# Substitutions in a nanobody against a Burkholderiales phage tail assembly chaperone

The target was the phage tail assembly chaperone protein (E, or 41 or 14) from Burkholderiales.

Target sequence: METKPNSANIVRQQTGEVRAFSLAHPVRLKDGTTLEVLHLRRPTGGEMRNIEVTGRKPYDLTLQIIEATCGLTRAEADSIDGGDVTALMEIVLPFLESGTGAKQ

Starting nanobody, numbered sequentially rather than by an antibody scheme: QVQLAESGGGLVQPGGSLRLSCSASGGTSGILIMGWYRQAPGKQRELVASIGSRNPAITNYADSVKGRFTISRDNVEKRVYLEMNNLKPEDTAVYYCNATTEDDFYWGQGTQVTVSS

This is the structural model for those sequences.
């Protein structure tokens, strides 16, 4: 567990690998700026409590995680191109430690 | 429905190697991600490695296996392999294959890997 607070604020913000992902189809945000790169990280345990994982499709779970971890509004996350979402699934979903949303 | 069949688990000495294989059958056309997770007694299941379906494929590895394990995928036959080298006692676990589509996660039955002298 690397979440304990330590030393300087910025040194211990890393709760997991942060990975930059360039959107093939940039998104215009509500403030007028253009989102071109997402900075992906693993959601915290607290973030996961607020994500509705039971019965949630992997596609929808991916959007919920991105909304929470990248600070997007629902409308902004919903505007991400479907092809970008499927690529994001490949990055975001494997790192869920308990296999959240796993069904047999 | 996707069915997953794992093979290749077993008992090996520290420093040894194993190769796991997982094949997917049934409705496989929607599979976007295949990968391996493991669960040791008393621990939560954790990612070992995953590989996507895009070209080039996106791969992910747990920090604890990076440099020792290699995932690869046969996209034509929807099969995934995990080459495990320099095995350590802490790699002992049940290893589960996973396949993920837009709509569902699918899990194999698991195969035991035991690293012991």
């Amino acid at each position: 567990m690397e979440t304990k607070p330590n030393s300087a604020n910025i040194v211990r913000q890393q709760t997991g690998e942060v990975r930059a992902f360039s959107l093939a189809h940039p998104v215009r945000l509500k403030d007028g700026t253009t989102l071109e790169v997402l900075h992906l990280r693993r959601p915290t345990g607290g973030e996961m409590r607020n994500i509705e994982v039971t019965g949630r499709k992997p596609y929808d779970l991916t959007l919920q995680i991105i909304e929470a971890t990248c600070g997007l509004t629902r409308a902004e996350a919903d505007s991400i191109d479907g092809g970008d979402v499927t690529a994001l699934m490949e990055i975001v979903l494997p790192f869920l430690e308990s296999g959240t949303g796993a069904k047999q | 429905q996707v069915q997953l069949a794992e093979s290749g688990g077993g008992l090996v000495q520290p420093g040894g190697s194993l190769r796991l294989s997982c094949s997917a059958s049934g409705g496989t056309s929607g599979i976007l991600i295949m990968g391996w997770y493991r669960q040791a007694p008393g621990k939560q299941r954790e990612l070992v490695a995953s590989i996507g379906s895009r070209n080039p494929a996106i791969t992910n590895y747990a920090d604890s296996v990076k440099g020792r394990f290699t995932i690869s995928r046969d996209n034509v036959e929807k099969r995934v392999y995990l080459e495990m080298n320099n095995l350590k006692p802490e790699d002992t676990a049940v290893y589960y294959c996973n396949a993920t589509t837009e709509d569902d996660f699918y899990w194999g039955q698991g195969t035991q890997v035991t690293v012991s002298s």

All structures and binding effects described here were computed, and none was measured.

## Mutant 1: D to G at position 103, F to A at position 105

Predicted binding was much weaker than for the starting design, which served as the first baseline. In the binder's CDR3, F105 had rested against the target's hydrophobic P58, L61 and L93, while D103 only grazed its K57 and P58. The mutant could not be placed reliably on the target. Losing the ring was a plausible cause, though glycine could also have loosened the loop.

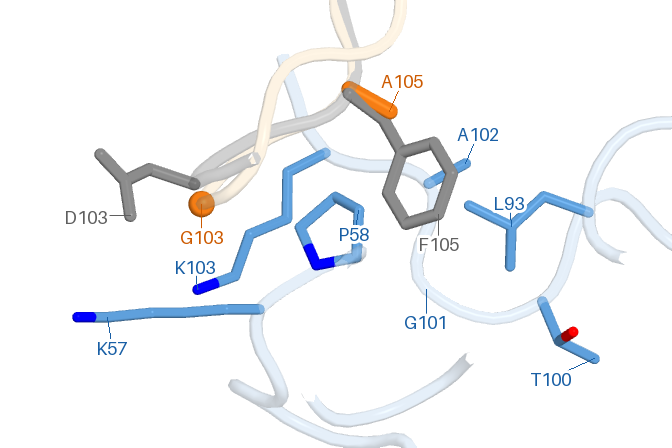
F to A at 105 and D to G at 103, overlaid on the earlier pose near target K57, P58 and L93, with old side chains gray, new ones orange and target residues blue. Dashes in these pictures mark polar contacts in a single prediction; the discussion ignores those that don't recur across predictions.

## Mutant 2: L to E at position 32, G to F at position 52

This pair also made predicted binding much weaker, and no dependable pose emerged. L32 in CDR1 had lain against target T86 and M89, and G52 in CDR2 had just brushed target E90. Glutamate may have suited the greasy methionine poorly, or phenylalanine may have lacked room where there had been no side chain.

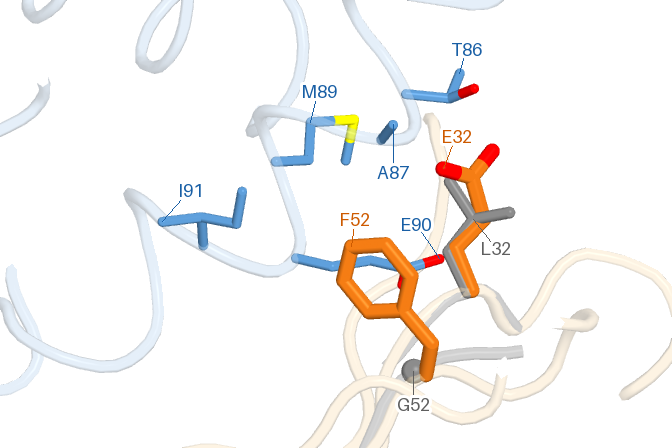
L to E at 32 and G to F at 52, overlaid on the earlier pose near target T86, M89 and E90.

## Mutant 3: S to M at position 53, R to K at position 54

Predicted binding was essentially unchanged, so the baseline stayed. In CDR2, the backbone of S53 had hydrogen-bonded to target E90, and R54 had leaned on target A87 and E90. M53 made no consistent contact, and K54 only skimmed target T86. The original contacts therefore seemed dispensable.

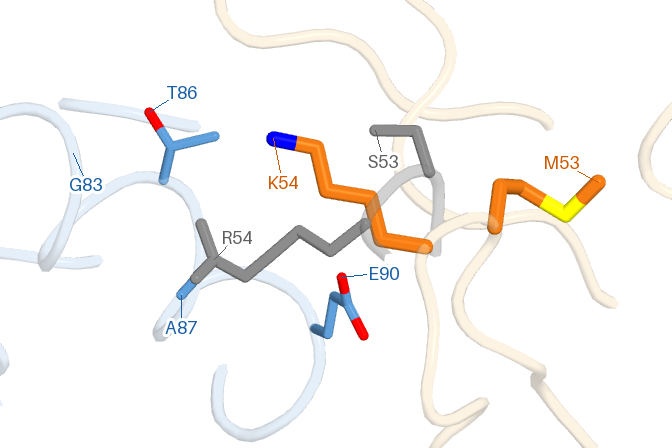
S to M at 53 and R to K at 54, beside target T86, A87 and E90.

## Mutant 4: R to K at position 54, F to G at position 105

The mutant's predicted binding was far weaker, with no reliable placement. Since K54 had been tolerated in mutant 3, suspicion fell on G105, which left no side chain to cover target P58, L61 and L93.

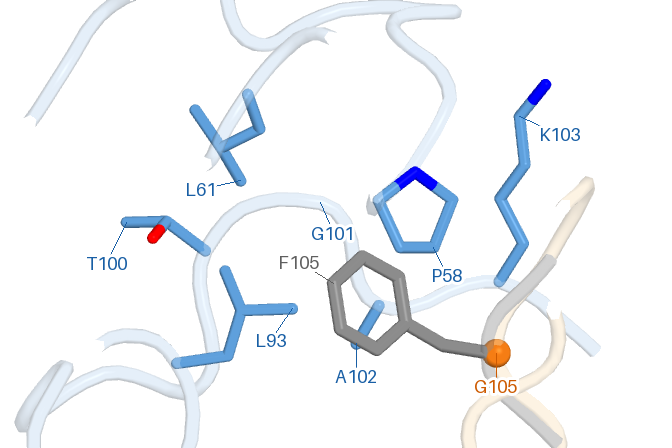
F to G at 105, overlaid on the earlier pose near target P58, L61 and L93.

## Mutant 5: G to E at position 52, E to L at position 102

Much weaker predicted binding followed, and the pose became uncertain. E102 in CDR3 had lain against target Y59 and T86 and shared a backbone-to-backbone hydrogen bond with Y59. Leucine could in principle have kept that bond, though it lacked glutamate's polar tip. E52, meanwhile, may have set an acid next to the target's acidic E90.

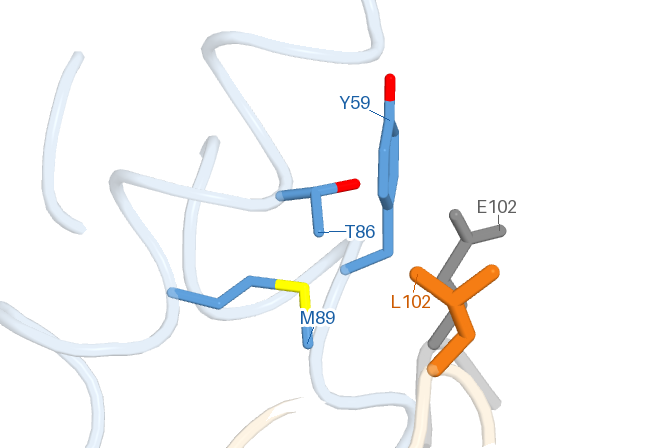
E to L at 102, beside target Y59, T86 and M89.

## Mutant 6: G to K at position 52, T to E at position 59

Here too, predicted binding was far weaker. The binder's G52 and T59, both in CDR2, had made only glancing contact with target E90 and R19, respectively. The new charges looked complementary to those neighbours, yet no credible pose resulted. Room or loop shape may have mattered more than charge.

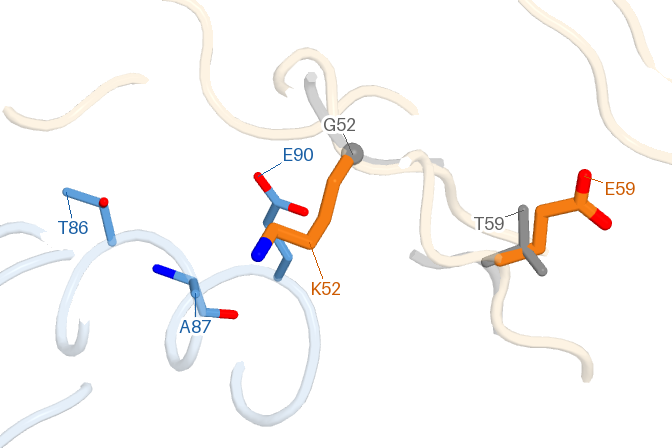
G to K at 52 and T to E at 59, overlaid on the earlier pose near target T86, A87 and E90.

## Mutant 7: L to F at position 32, D to Y at position 103

The two aromatic substitutions left predicted binding much weaker. F32 replaced the leucine lying on target T86 and M89, and Y103 removed a negative charge near target K57. Either ring might have been too bulky, but without a trustworthy pose the cause stayed open.

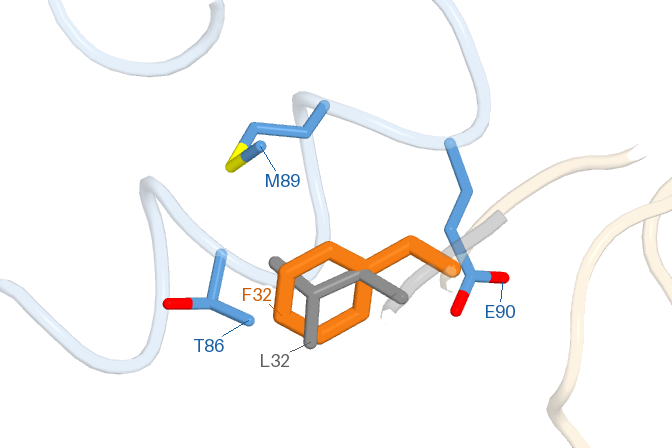
L to F at 32, beside target T86, M89 and E90.

## Mutant 8: L to Q at position 32, F to W at position 105

Predicted binding was stronger, and this mutant became the baseline. Q32 kept leucine's contact with target M89 but not with T86. W105 stayed on target P58 and L61 while giving up L93. The broader tryptophan ring may have covered that hydrophobic patch better. In this model, binder D103 also formed a salt bridge with target K57. Neither substitution was tested alone, so the gain belonged to the pair.

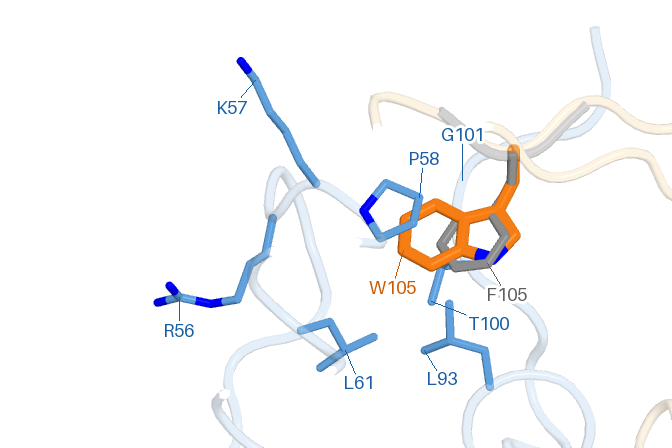
F to W at 105, among target residues including K57, P58, L61 and L93.

## Mutant 9: G to N at position 52, D to G at position 103

Against the new baseline, predicted binding was far weaker, and the binder found no settled pose. G103 could not form the salt bridge with target K57, while N52 added a side chain close to target E90. Either change could have been responsible.

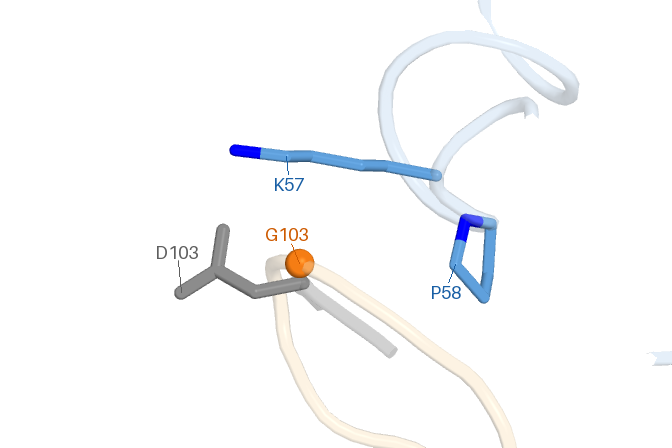
D to G at 103, beside target K57 and P58.

## Mutant 10: S to W at position 50, G to K at position 52

These CDR2 substitutions gave much weaker predicted binding and no reliable pose. The small S50 had sat against target P94, and G52 had grazed target E90. Tryptophan and lysine added considerable bulk at neighbouring sites, which probably crowded this part of the interface.

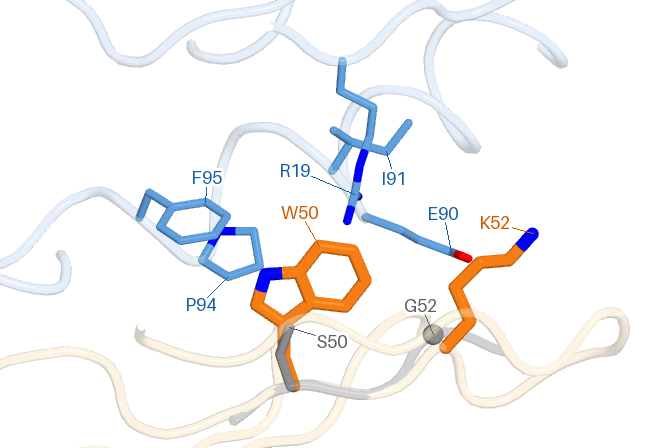
S to W at 50 and G to K at 52, overlaid on the earlier pose near target E90, I91, P94 and F95.

## Mutant 11: G to S at position 52, E to F at position 102

Predicted binding was again far weaker, although this time there was a pose to inspect. S52 pressed against target E90. F102 kept glutamate's backbone bond to target Y59 and its contacts with Y59 and M89, and binder W105 picked up target R56.

The losses lay in the binder's framework: Y37 lost its hydrogen bond and packing with target P94, and L47 left target F95. Even serine at 52 may have nudged the binder out of place, though F102 could equally have done so.

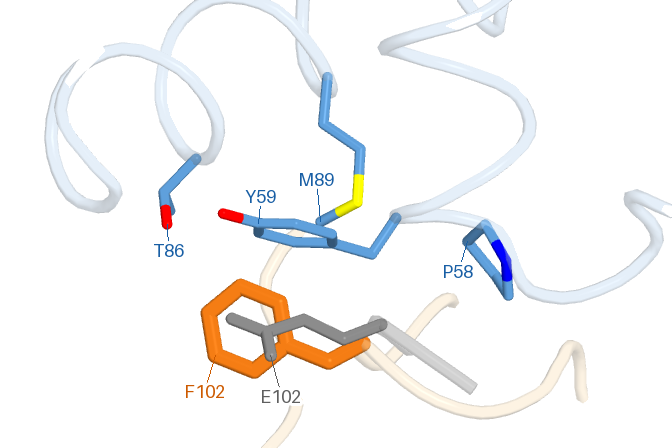
E to F at 102, beside target P58, Y59, T86 and M89.

## Mutant 12: S to G at position 50, Y to F at position 106

There was no appreciable change in predicted binding, and the baseline was kept. G50 gave up serine's contact with target P94, and F106 in CDR3 lost tyrosine's faint touch on target Q104. Binder I33 left target M89, and Y37 again let go of P94. Possibly in compensation, binder L47 reached target E97 and N60 settled on P94. Losing the Y37 bond thus seemed insufficient to explain mutant 11.

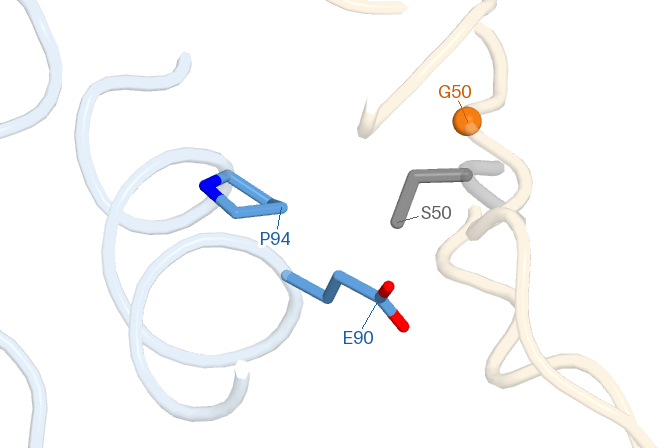
S to G at 50, beside target E90 and P94.

## Mutant 13: I to F at position 33, W to E at position 105

This combination was predicted to bind much more weakly, and its placement was uncertain. I33 in CDR1 had nestled against target M89, E90 and L93, and phenylalanine preserved its hydrophobic character. Glutamate at 105 was the harsher change, since it swapped the ring on target P58 and L61 for a charge that would be costly to bury.

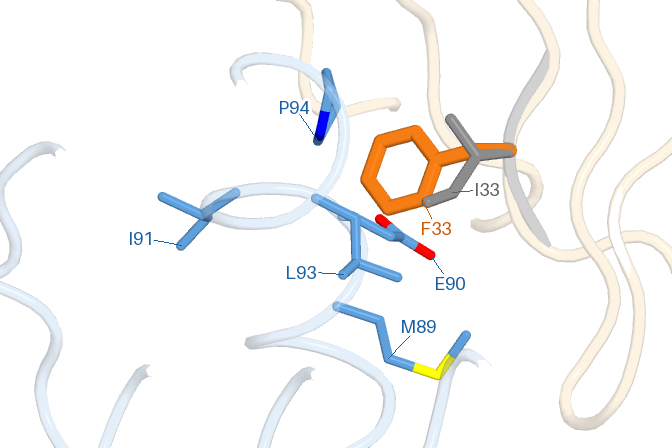
I to F at 33, overlaid on the earlier pose near target M89, E90, L93 and P94.

## Mutant 14: I to F at position 33, R to S at position 54

Predicted binding stayed about level, and neither substitution was carried forward. F33 kept the contacts with target M89, E90 and L93 and added P94. S54 traded arginine's packing on target A87 and E90 for a hydrogen bond to E90, while binder I58 lost touch with E90. That F33 could be accommodated pointed to E105 as the main problem in mutant 13.

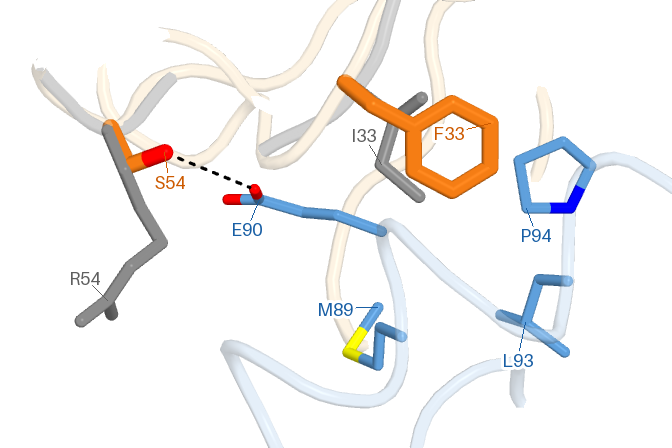
I to F at 33 and R to S at 54, with the old binder overlaid on the new pose near target M89, E90, L93 and P94.

## Mutant 15: I to L at position 33, T to V at position 100

These conservative substitutions produced stronger predicted binding, and both joined the baseline. L33 lay on target E90 and P94, where isoleucine had touched M89, E90 and L93. In CDR3, V100 kept threonine's contact with target P58 but replaced a hydroxyl with a methyl, plausibly a better match for proline's nonpolar ring.

The framework contacts shifted too. Binder Y37 moved from target P94 to G99, and L47 left target F95 to lie against E97 and form a backbone-to-backbone hydrogen bond with it. Binder W105 now spanned target R56, K57, P58, L61, T100 and G101, with a hydrogen bond to that T100. The gain may have reflected this broader rearrangement, and could not be assigned to one substitution.

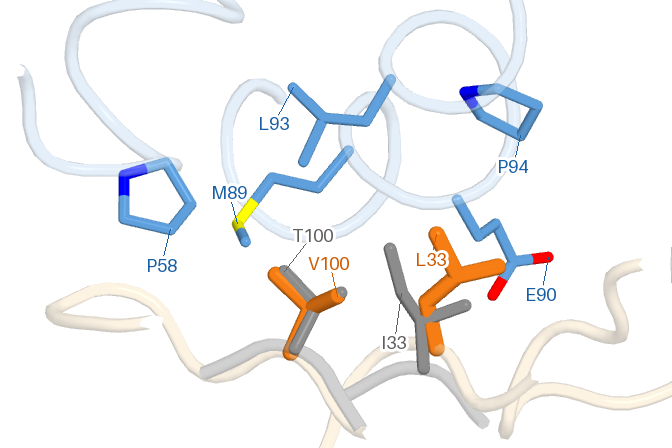
I to L at 33 and T to V at 100, beside target P58, M89, E90, L93 and P94.

## Mutant 16: L to I at position 33, W to F at position 105

Restoring these two starting residues made predicted binding weaker, so L33 and W105 stayed. I33 regained target M89 and L93, but F105 reached only target P58 and L61, and lacked the ring NH with which tryptophan can donate a hydrogen bond. Binder Y37 and L47 returned to target P94 and F95, giving up G99 and the backbone bond to E97, and binder Q32 lost contact with target T86. Together, L33 and W105 appeared to support the newer arrangement.

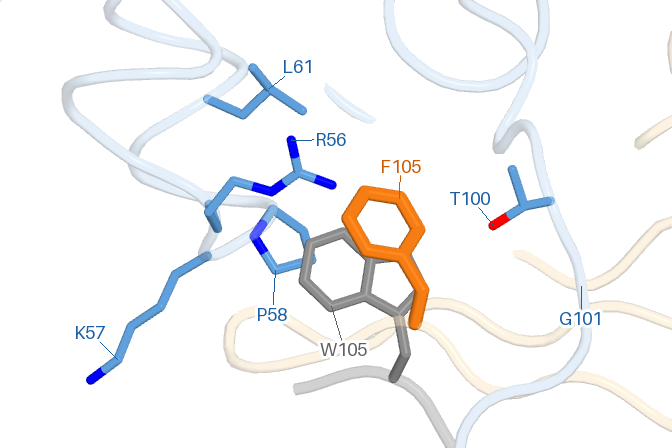
W to F at 105, beside target R56, K57, P58, L61, T100 and G101.

## Mutant 17: D to I at position 103, W to L at position 105

With these aliphatic replacements, predicted binding was far weaker and no convincing pose remained. I103 could not pair with the charge of target K57. L105 was hydrophobic but lacked the broad, flat face that had stretched from target P58 and L61 to T100 and G101. Both losses may have contributed.

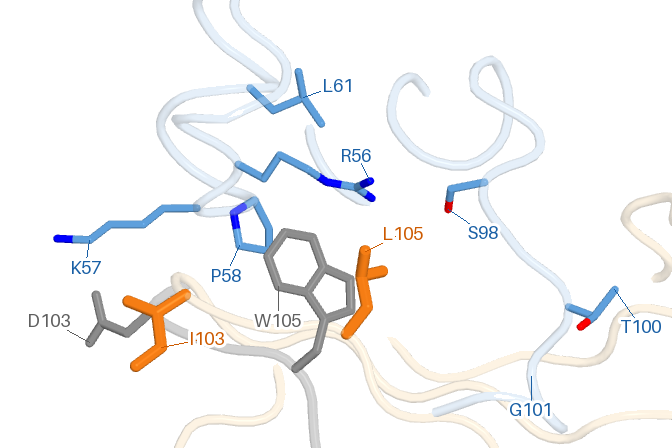
W to L at 105 and D to I at 103, near target K57, P58, L61 and T100.

## Mutant 18: T to Y at position 101, W to H at position 105

The result was much weaker predicted binding, without a reliable pose. The binder's T101 in CDR3 had only brushed target P58 and M89, and tyrosine may have been too large there. H105 retained a ring, but a smaller and more polar one that probably suited target P58 and L61 less well.

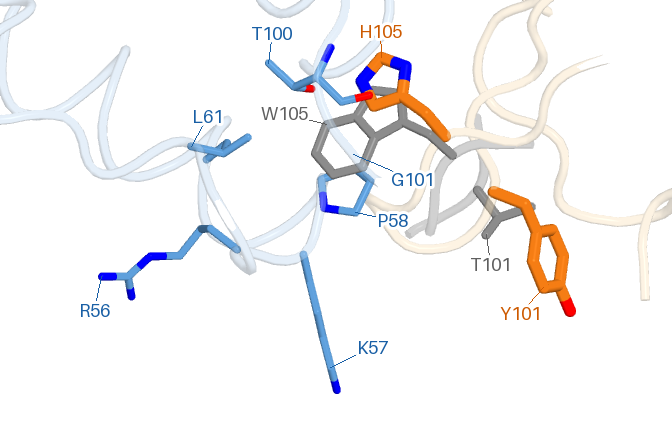
W to H at 105 and T to Y at 101, overlaid on the earlier pose near target K57, P58 and L61.

## Mutant 19: L to K at position 33, S to P at position 53

Predicted binding became far weaker, and the mutant could not be positioned with confidence. K33 might have paired with target E90, but it also put a charge where leucine had met the nonpolar P94. Proline removed the backbone NH at binder position 53 and restricted the loop. Since mutant 3 had tolerated losing that position's bond to E90, loop distortion or the lysine seemed the likelier cause.

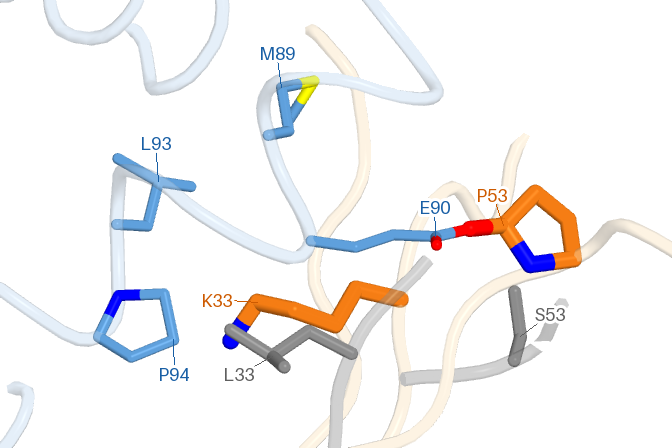
L to K at 33 and S to P at 53, near target M89, E90, L93 and P94.

## The best design and what the target favored

The best design was mutant 15, which carried L to Q at position 32, I to L at position 33, T to V at position 100 and F to W at position 105. Its predicted binding was much stronger than that of the starting nanobody, though confidence in the modelled interface was only moderate.

Final sequence: QVQLAESGGGLVQPGGSLRLSCSASGGTSGIQLMGWYRQAPGKQRELVASIGSRNPAITNYADSVKGRFTISRDNVEKRVYLEMNNLKPEDTAVYYCNAVTEDDWYWGQGTQVTVSS

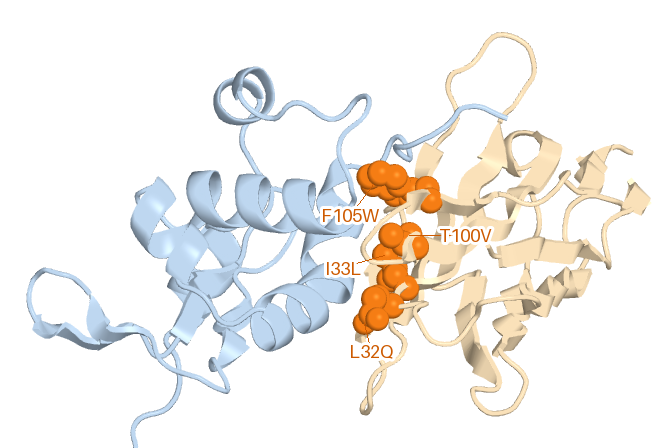
The whole final complex, with the target pale blue, the binder pale orange and the side chains that differ from the start as orange spheres.

The predictions favored a large, hydrophobic aromatic residue at binder position 105, ideally tryptophan, covering target P58 and L61. Around it, the best design had a small nonpolar V100 on target P58, an acidic D103 paired with target K57, and E102 bonded to target Y59 and T86.

Along the target helix from T86 to P94, the favored combination was a slender Q32 on T86 and M89, a hydrophobic L33 on E90 and P94, and glycine at 52. Binder I58 and N60 added packing on this helix, while framework Y37, L47 and W107 held the target loop from E97 to G99. Binder position 54 tolerated lysine or serine, 53 tolerated methionine and 50 tolerated glycine, all without a predicted gain.

The predictions argued against small, aliphatic or polar replacements at 105, any side chain at 52, and replacing E102 or D103. They also disfavored the mutants carrying E or F at 32, W at 50, E at 59, Y at 101, or K at 33 with P at 53. Because every mutant held two substitutions, these cautions were firmest where the pattern recurred, above all at binder positions 52 and 105.